The binder covers a surface of short strands and loops on the PRC barrel domain of ribosome maturation factor RimM from Saccharophagus degradans. This surface mixes exposed aliphatic and aromatic side chains with acidic ones, and it extends to the C-terminal end of the domain. The binder is an 88-residue minibinder. All structures and outcomes described here are computational predictions, and none comes from an experiment.

Target sequence: DDDFYWHQLEGLRVVTIYEGNTQDLGVVSKVMATGANDVLEVKPDAQSIDDRDRLVPYVLDLYVKKVDLSAECITVDWDPEF

Starting binder sequence: GNIVRIFIMFGYNAADVPKELKDGSVPFLILVKSKDLPKDLEKALKHAARFLKEQGVKPEDVDKVEIYIDGEEVDDDEIKEYLKELLQ

Folding the sequences together gives this model.
């Protein structure tokens, strides 16, 4: 009960802090359930750094560093070139 | 330790990853949108190594790691050697 529901994650801004650089990747369009870790589908928009979709593993602490519902933002450590 | 299984899937469709893994293995899934090989595979393996480090996998245990690309197990000496180097 200390986890976030998928609908709470949809629409949140995704910002990566990767190798000391902060970059806006877009927003969560959906959370994909799998037999392994879930995956965040991150869609670009007018605010993001480019027009690329990104698929970020939903692995807390390793890749997903902070989920902040009040700021409507998820902070990740994900290679923006990937 | 538990067997770690790395799934690298090119494309958006995660449905090919087994929905239920009951054998005590530790799965990790990386979905890769593009197929700019070999660059995309190299990046996926760097993330796999990062996950392996998190799981405490040592270079000498990499041979026990199972790697699947698009649902098919790959037993490739070059991939395993690269992972060992990344874990040094």
């Amino acid at each position: 009960d200390d986890d976030f529901y998928w609908h709470q994650l949809e629409g949140l801004r995704v910002v990566t802090i990767y190798e000391g650089n902060t970059q806006d990747l877009g927003v969560v369009s959906k959370v994909m359930a799998t037999g392994a870790n879930d995956v965040l589908e991150v869609k670009p928009d007018a605010q993001s750094i480019d027009d690329r979709d990104r698929l970020v593993p939903y692995v807390l602490d390793l890749y997903v560093k902070k989920v902040d519902l009040s700021a409507e933002c998820i902070t990740v450590d994900w290679d923006p070139e990937f | 330790g538990n067997i770690v299984r790395i799934f690298i899937m090119f494309g958006y469709n995660a449905a090919d990853v087994p929905k239920e893994l009951k054998d005590g293995s530790v799965p990790f899934l990386i979905l890769v949108k593009s197929k700019d090989l070999p660059k995309d595979l190299e990046k996926a393996l760097k993330h796999a190594a990062r996950f392996l480090k998190e799981q405490g996998v040592k270079p000498e245990d990499v041979d026990k790691v199972e790697i699947y690309i698009d649902g098919e197990e790959v037993d490739d000496d070059e991939i395993k050697e690269y992972l060992k180097e990344l874990l040094q």

In the starting model, the binder's second strand runs across the target, with F28 against target P57, V59 and Y63, and L29 hydrogen-bonded through the backbone to target N37. The binder's first helix presents K43, H47, R50 and F51 to a patch that includes target L62, Y63, W78 and F82. Each candidate is made from the current lead, initially this design, and compared with it.

## Candidate 1

R50→N/F51→N ranks far lower than the starting design and is set aside. In the first helix, R50 forms a salt bridge with target D77 and lies against target L62 and Y63, while F51 also covers L62. The variant cannot be placed reliably on the target. Asparagine probably offers too little reach and nonpolar surface here, although the two mutations cannot be judged separately.

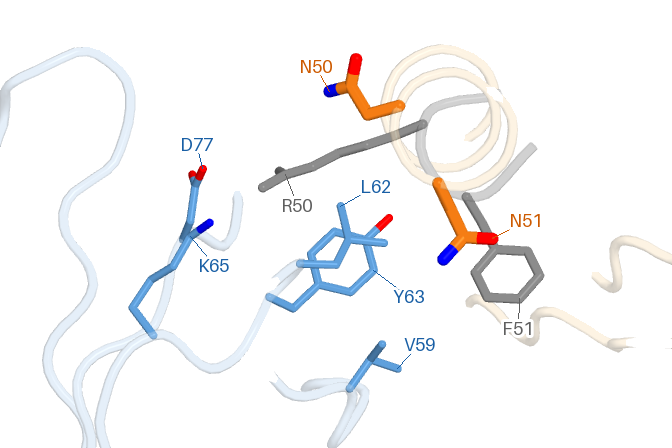
R50→N/F51→N, with old side chains in gray, new ones in orange and target V59, L62, Y63, K65 and D77 in blue. Only one of the repeated predictions is pictured each time, with dashes for its possible hydrogen bonds; only those that persist from model to model count as bonds in the text.

## Candidate 2

Y12→I/F51→N is computed to be strongly unfavorable, so the lead is unchanged. Binder loop residue Y12 hydrogen-bonds to target D53 and rests on target L55, and isoleucine has no hydroxyl for such a bond. Again no dependable binding mode emerges. F51→N is common to both candidates so far, which casts suspicion on it without isolating it.

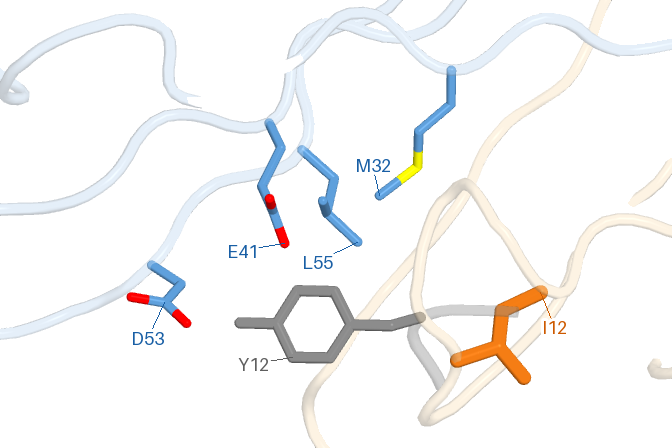
Y12→I, superimposed on the earlier design's pose, with target M32, E41, D53 and L55.

## Candidate 3

K33→R/K43→R ranks about level with the current lead and is not kept. On the second strand, R33 still touches target D53 but lacks the lysine's salt bridge. In the first helix, R43 preserves the hydrogen bond to the backbone of target E81 and the contact with target F82, and adds packing against E81. Both mutations retain a long, positively charged side chain, which may explain the neutral result.

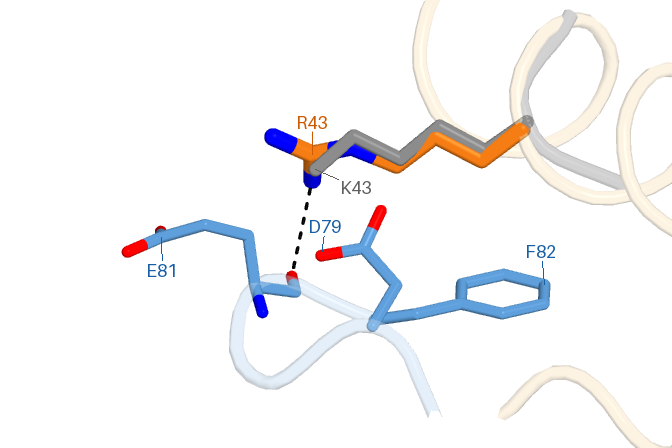
K43→R beside target D79, E81 and F82.

## Candidate 4

With K19→F/P27→T, the design ranks far lower, and the lead stands. Both positions lie in binder loop regions, where K19 only grazes target A33 and G35 and P27 sits against target A36. The variant has no trustworthy pose from which to read new contacts. Losing proline's backbone restraint or exposing a phenylalanine could each be costly.

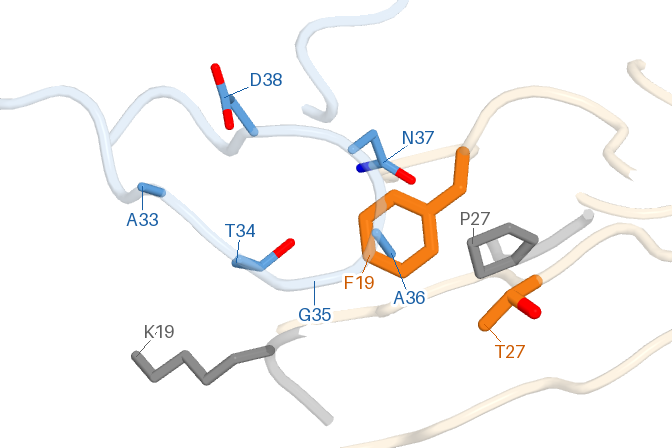
K19→F/P27→T, overlaid on the earlier design's pose, along target residues A33 to D38.

## Candidate 5

K33→R/H47→I is computed to be favorable and becomes the current lead. R33 trades the salt bridge with target D53 for a hydrogen bond to its backbone and gains contact with target L55, though it approaches the like charge of target R52. In the first helix, I47 gives up histidine's side-chain hydrogen bond to target Y63, but keeps the backbone one and still lies among target Y63, W78 and F82. A nonpolar side chain plausibly suits these aromatic neighbors better. K33→R brought no gain in its earlier pairing, which points toward I47, but neither mutation is tested alone.

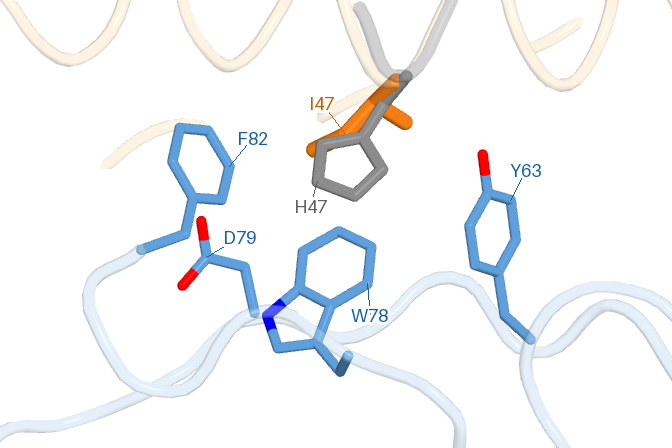
H47→I among target Y63, W78, D79 and F82.

## Candidate 6

F28→Q/R50→K ranks far higher, and both mutations are carried forward alongside R33 and I47. On the second strand, F28 lay against target N37, P57, V59 and Y63, whereas Q28 rests on target A36. K50 keeps the salt bridge with target D77 and the contact with target L62. It loses arginine's hydrogen bond to the L62 backbone and its contact with target Y63, but also its closeness to the positive target K65.

The binder also shifts. Packing on target T34 and the backbone hydrogen bond to target N37 pass from binder L29 to I30, binder P27 leaves target A36, and binder Y12 reaches target M32. Removing the bulky ring may let the strand settle into a better alignment, and lysine may ease charge repulsion, but their shares of the gain are unknown.

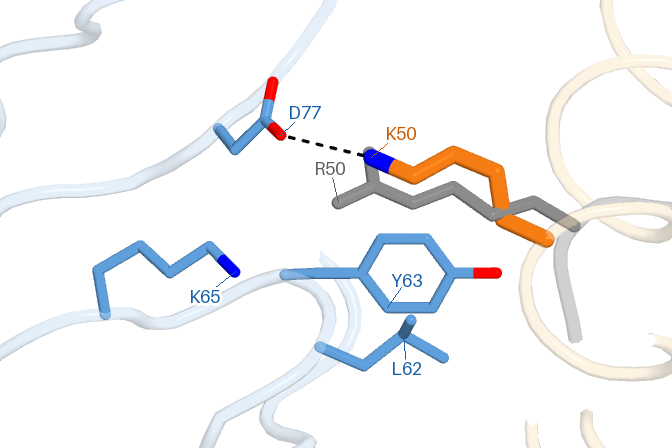
R50→K with target L62, Y63, K65 and D77.

## Candidate 7

The pair L29→V/K64→R is computed to be strongly unfavorable and is dropped. In the current lead, strand residue L29 lies against target Y63, while the shorter valine only brushes target N37. The binder moves, its F51 gaining contact with target V59 as its Y12 loses target M32. Binder position 64, in the second helix, has no persistent contact with either side chain, so lost packing at position 29 is the likelier cause.

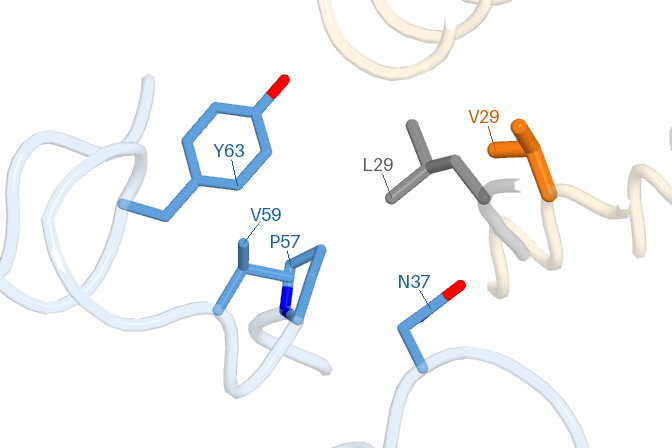
L29→V near target N37, P57, V59 and Y63.

## Candidate 8

Q28→L/D40→N ranks lower than the current lead, which stays in place. L28 leaves target A36 and only skims the patch that F28 once covered. In a binder loop, N40 retains little of the contact between D40 and target F82. The strand returns to its earlier alignment, with L29 replacing I30 at target T34 and N37, and binder V32 loses target L55. A hydrophobic residue at position 28 may encourage this reversal.

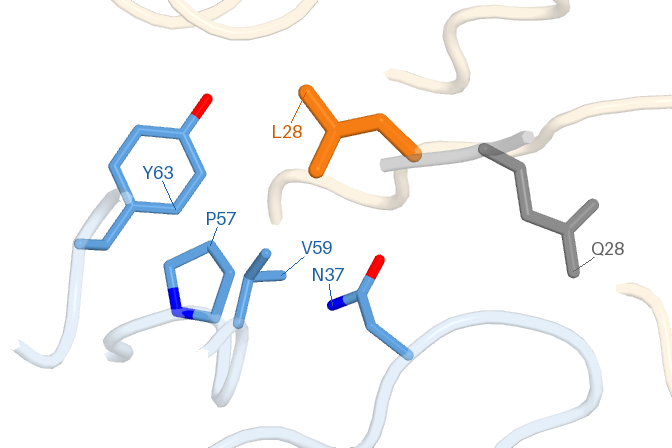
Q28→L, with the old binder superimposed on the new pose, near target N37, P57, V59 and Y63.

## Candidate 9

Introducing Q28→V/R33→Y leaves the design ranking far lower, and neither mutation is retained. V28 makes only glancing contact with target A36 and N37. In the current lead, R33 lies against target F82 and hydrogen-bonds to its backbone, whereas Y33 hardly reaches it. Both strand positions therefore lose contact, and removing a positive charge near the target's acidic tail may add to the cost.

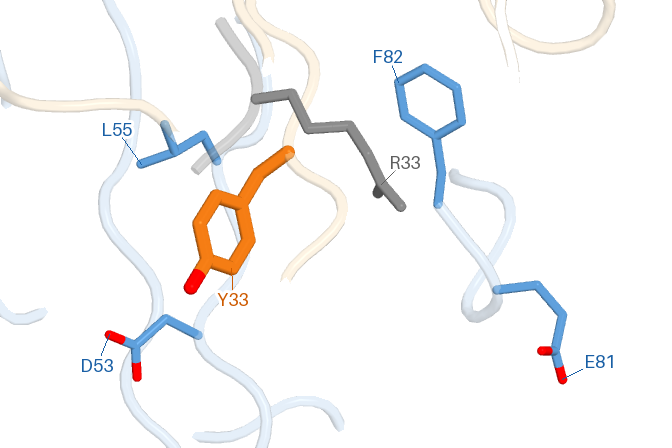
R33→Y with target D53, L55, E81 and F82.

## Candidate 10

Y12→N/Q28→I is computed to be unfavorable and does not replace the lead. The ring of Y12 covers target M32 and T34, but the small, polar N12 finds no lasting partner. I28 behaves much as L28 did: it leaves target A36, the strand slips back, and binder V32 parts from target L55. Seeing the same shift with a different companion mutation strengthens its link to position 28.

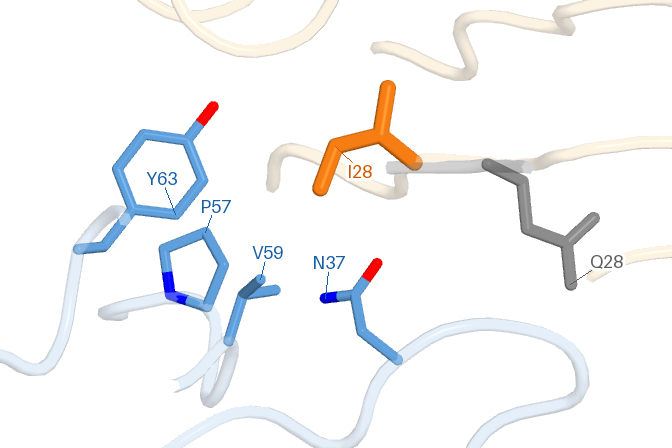
Q28→I, with the old binder overlaid on the new pose, beside target N37, P57, V59 and Y63.

## Candidate 11

For V32→M/K43→I, the computed effect is roughly neutral, and the lead is retained. On the strand, M32 keeps valine's contact with target L55 and extends to target V39. In the helix, I43 loses the salt bridge that K43 now makes with target D79, but lies against target D79, E81 and F82. Added packing may offset the lost charge pair, or both changes may matter little.

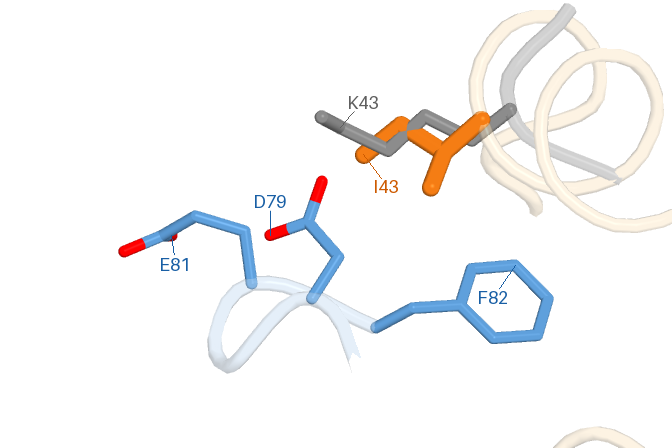
K43→I next to target D79, E81 and F82.

## Candidate 12

L21→D/K50→Y ranks far lower and is discarded. Binder loop residue L21 lightly touches target T34, G35 and A36, and D21 makes no stable contact. Y50 lies against target L62 and Y63 but offers target D77 a hydrogen bond in place of a salt bridge. Together the mutations make the binder more negative, which probably suits this acidic target poorly.

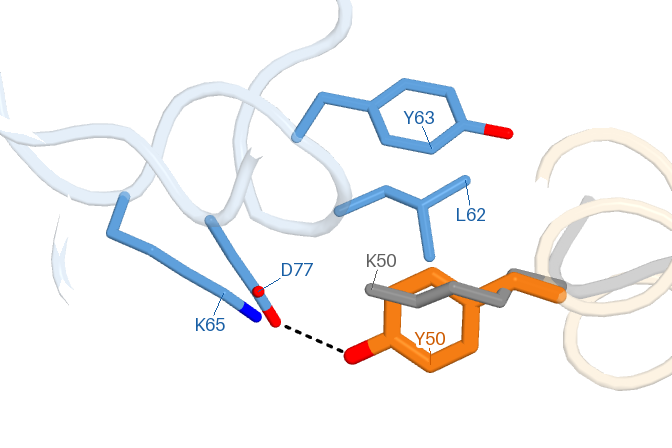
K50→Y with target L62, Y63, K65 and D77.

## Candidate 13

I30→V/I47→H is computed to be strongly unfavorable, leaving the lead as it is. V30 maintains the contact with target T34 and the backbone hydrogen bond to target N37. H47 keeps its backbone hydrogen bond to target Y63 but no longer packs against that residue, touching target D79 instead. This fits a preference for isoleucine at position 47, although the smaller V30 could carry a cost that the contacts do not reveal.

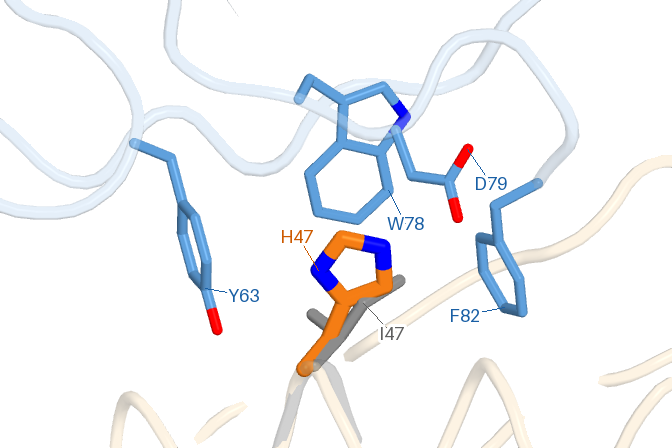
I47→H among target Y63, W78, D79 and F82.

## Candidate 14

The design carrying R33→V/A44→F ranks lower and is not adopted. V33 loses arginine's hydrogen bond and packing with target F82 and only grazes target L55. In the first helix, A44 also touches F82, whereas F44 has no consistent target contact, perhaps because its ring cannot fit the same space. Binder L37 gains contact with target F82, apparently without making up the difference.

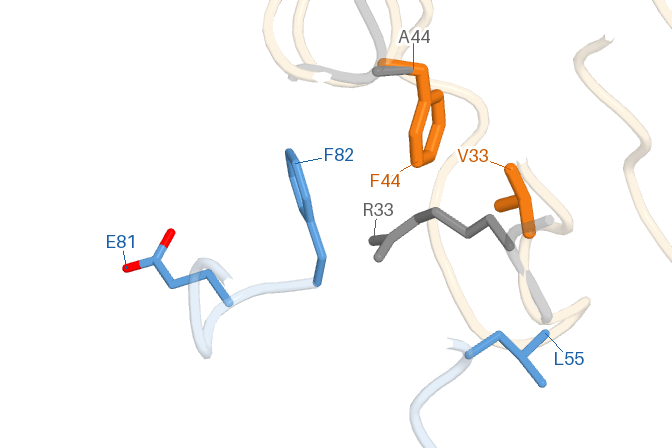
R33→V/A44→F with target L55, E81 and F82.

## Candidate 15

D40→N/I47→L is computed to be unfavorable, and the lead holds. N40 loses contact with target F82. L47 keeps the backbone hydrogen bond to target Y63 and still touches target W78 and F82, but exchanges packing on Y63 for target D79. Since leucine and isoleucine are isomers, shape may matter here as well as hydrophobicity. However, D40→N also appears in candidate 8 and may share responsibility.

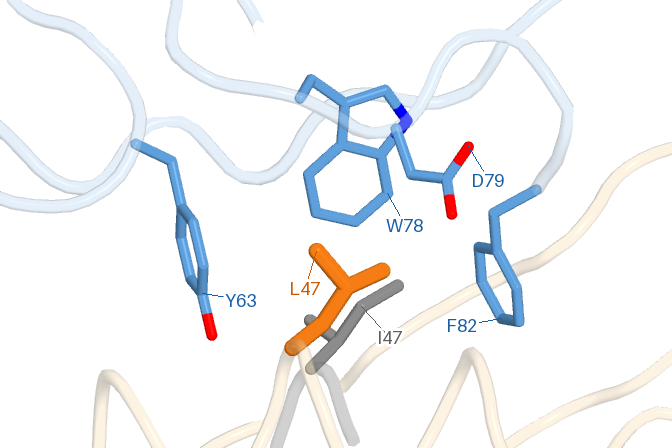
I47→L among target Y63, W78, D79 and F82.

## Candidate 16

L29→Q/A48→L ranks far lower than the current lead and is not carried forward. Q29 leaves target Y63 and only skims the target loop from T34 to N37. In the helix, A48 is in marginal contact with target Y63, and L48 loses even that. The binder shifts, its I30 moving onto Y63 and away from target T34 and N37, while its Y12 loses target M32. As with valine, glutamine at position 29 seems unable to replace leucine against the tyrosine, although the added bulk at position 48 may contribute.

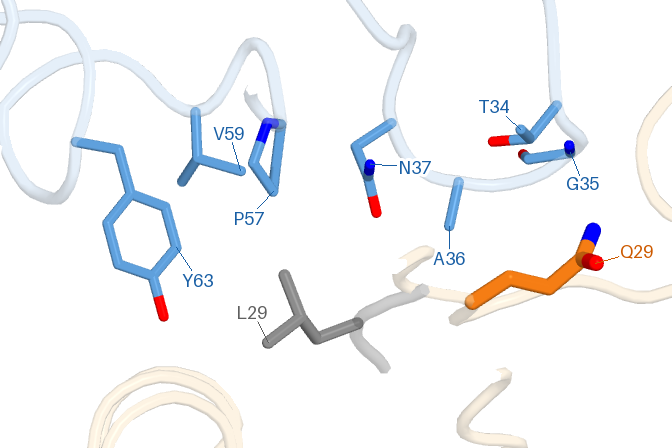
L29→Q with target T34 to N37, P57, V59 and Y63.

## The resulting design

The best design overall is candidate 6, which differs from the start by F28→Q/K33→R/H47→I/R50→K. It ranks far higher than the starting design, and its interface is predicted with confidence.

Final binder sequence: GNIVRIFIMFGYNAADVPKELKDGSVPQLILVRSKDLPKDLEKALKIAAKFLKEQGVKPEDVDKVEIYIDGEEVDDDEIKEYLKELLQ

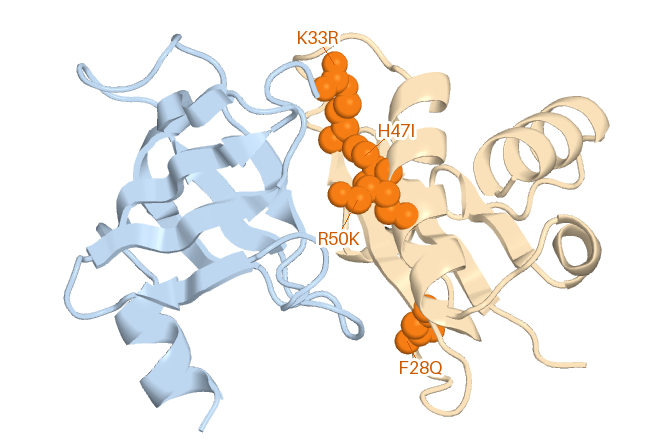
The whole final complex, with the target in pale blue, the binder in pale orange and side chains that differ from the start as orange spheres.

Because every candidate carries paired mutations, preferences at single positions remain inferences. On the binder's first helix, the predictions favor isoleucine at 47 against target Y63, W78 and F82, lysine at 50 to pair with target D77, and phenylalanine at 51 over target L62. On the second strand, they favor polar glutamine at 28 beside target A36, leucine at 29 on target Y63, and isoleucine at 30 with its backbone hydrogen bond to target N37. Binder Y12 supplies an aromatic cover for target M32 and T34, while the binder's long, basic R33, its D40 and its small A44 surround target F82.

Binder positions 32 and 43 appear more tolerant of substitution. The predictions argue against hydrophobic residues at 28, shorter or polar ones at 29, bulk at 44, histidine or leucine at 47, loss of the rings at 12 and 51, and removal of the positive charges at 33 and 50.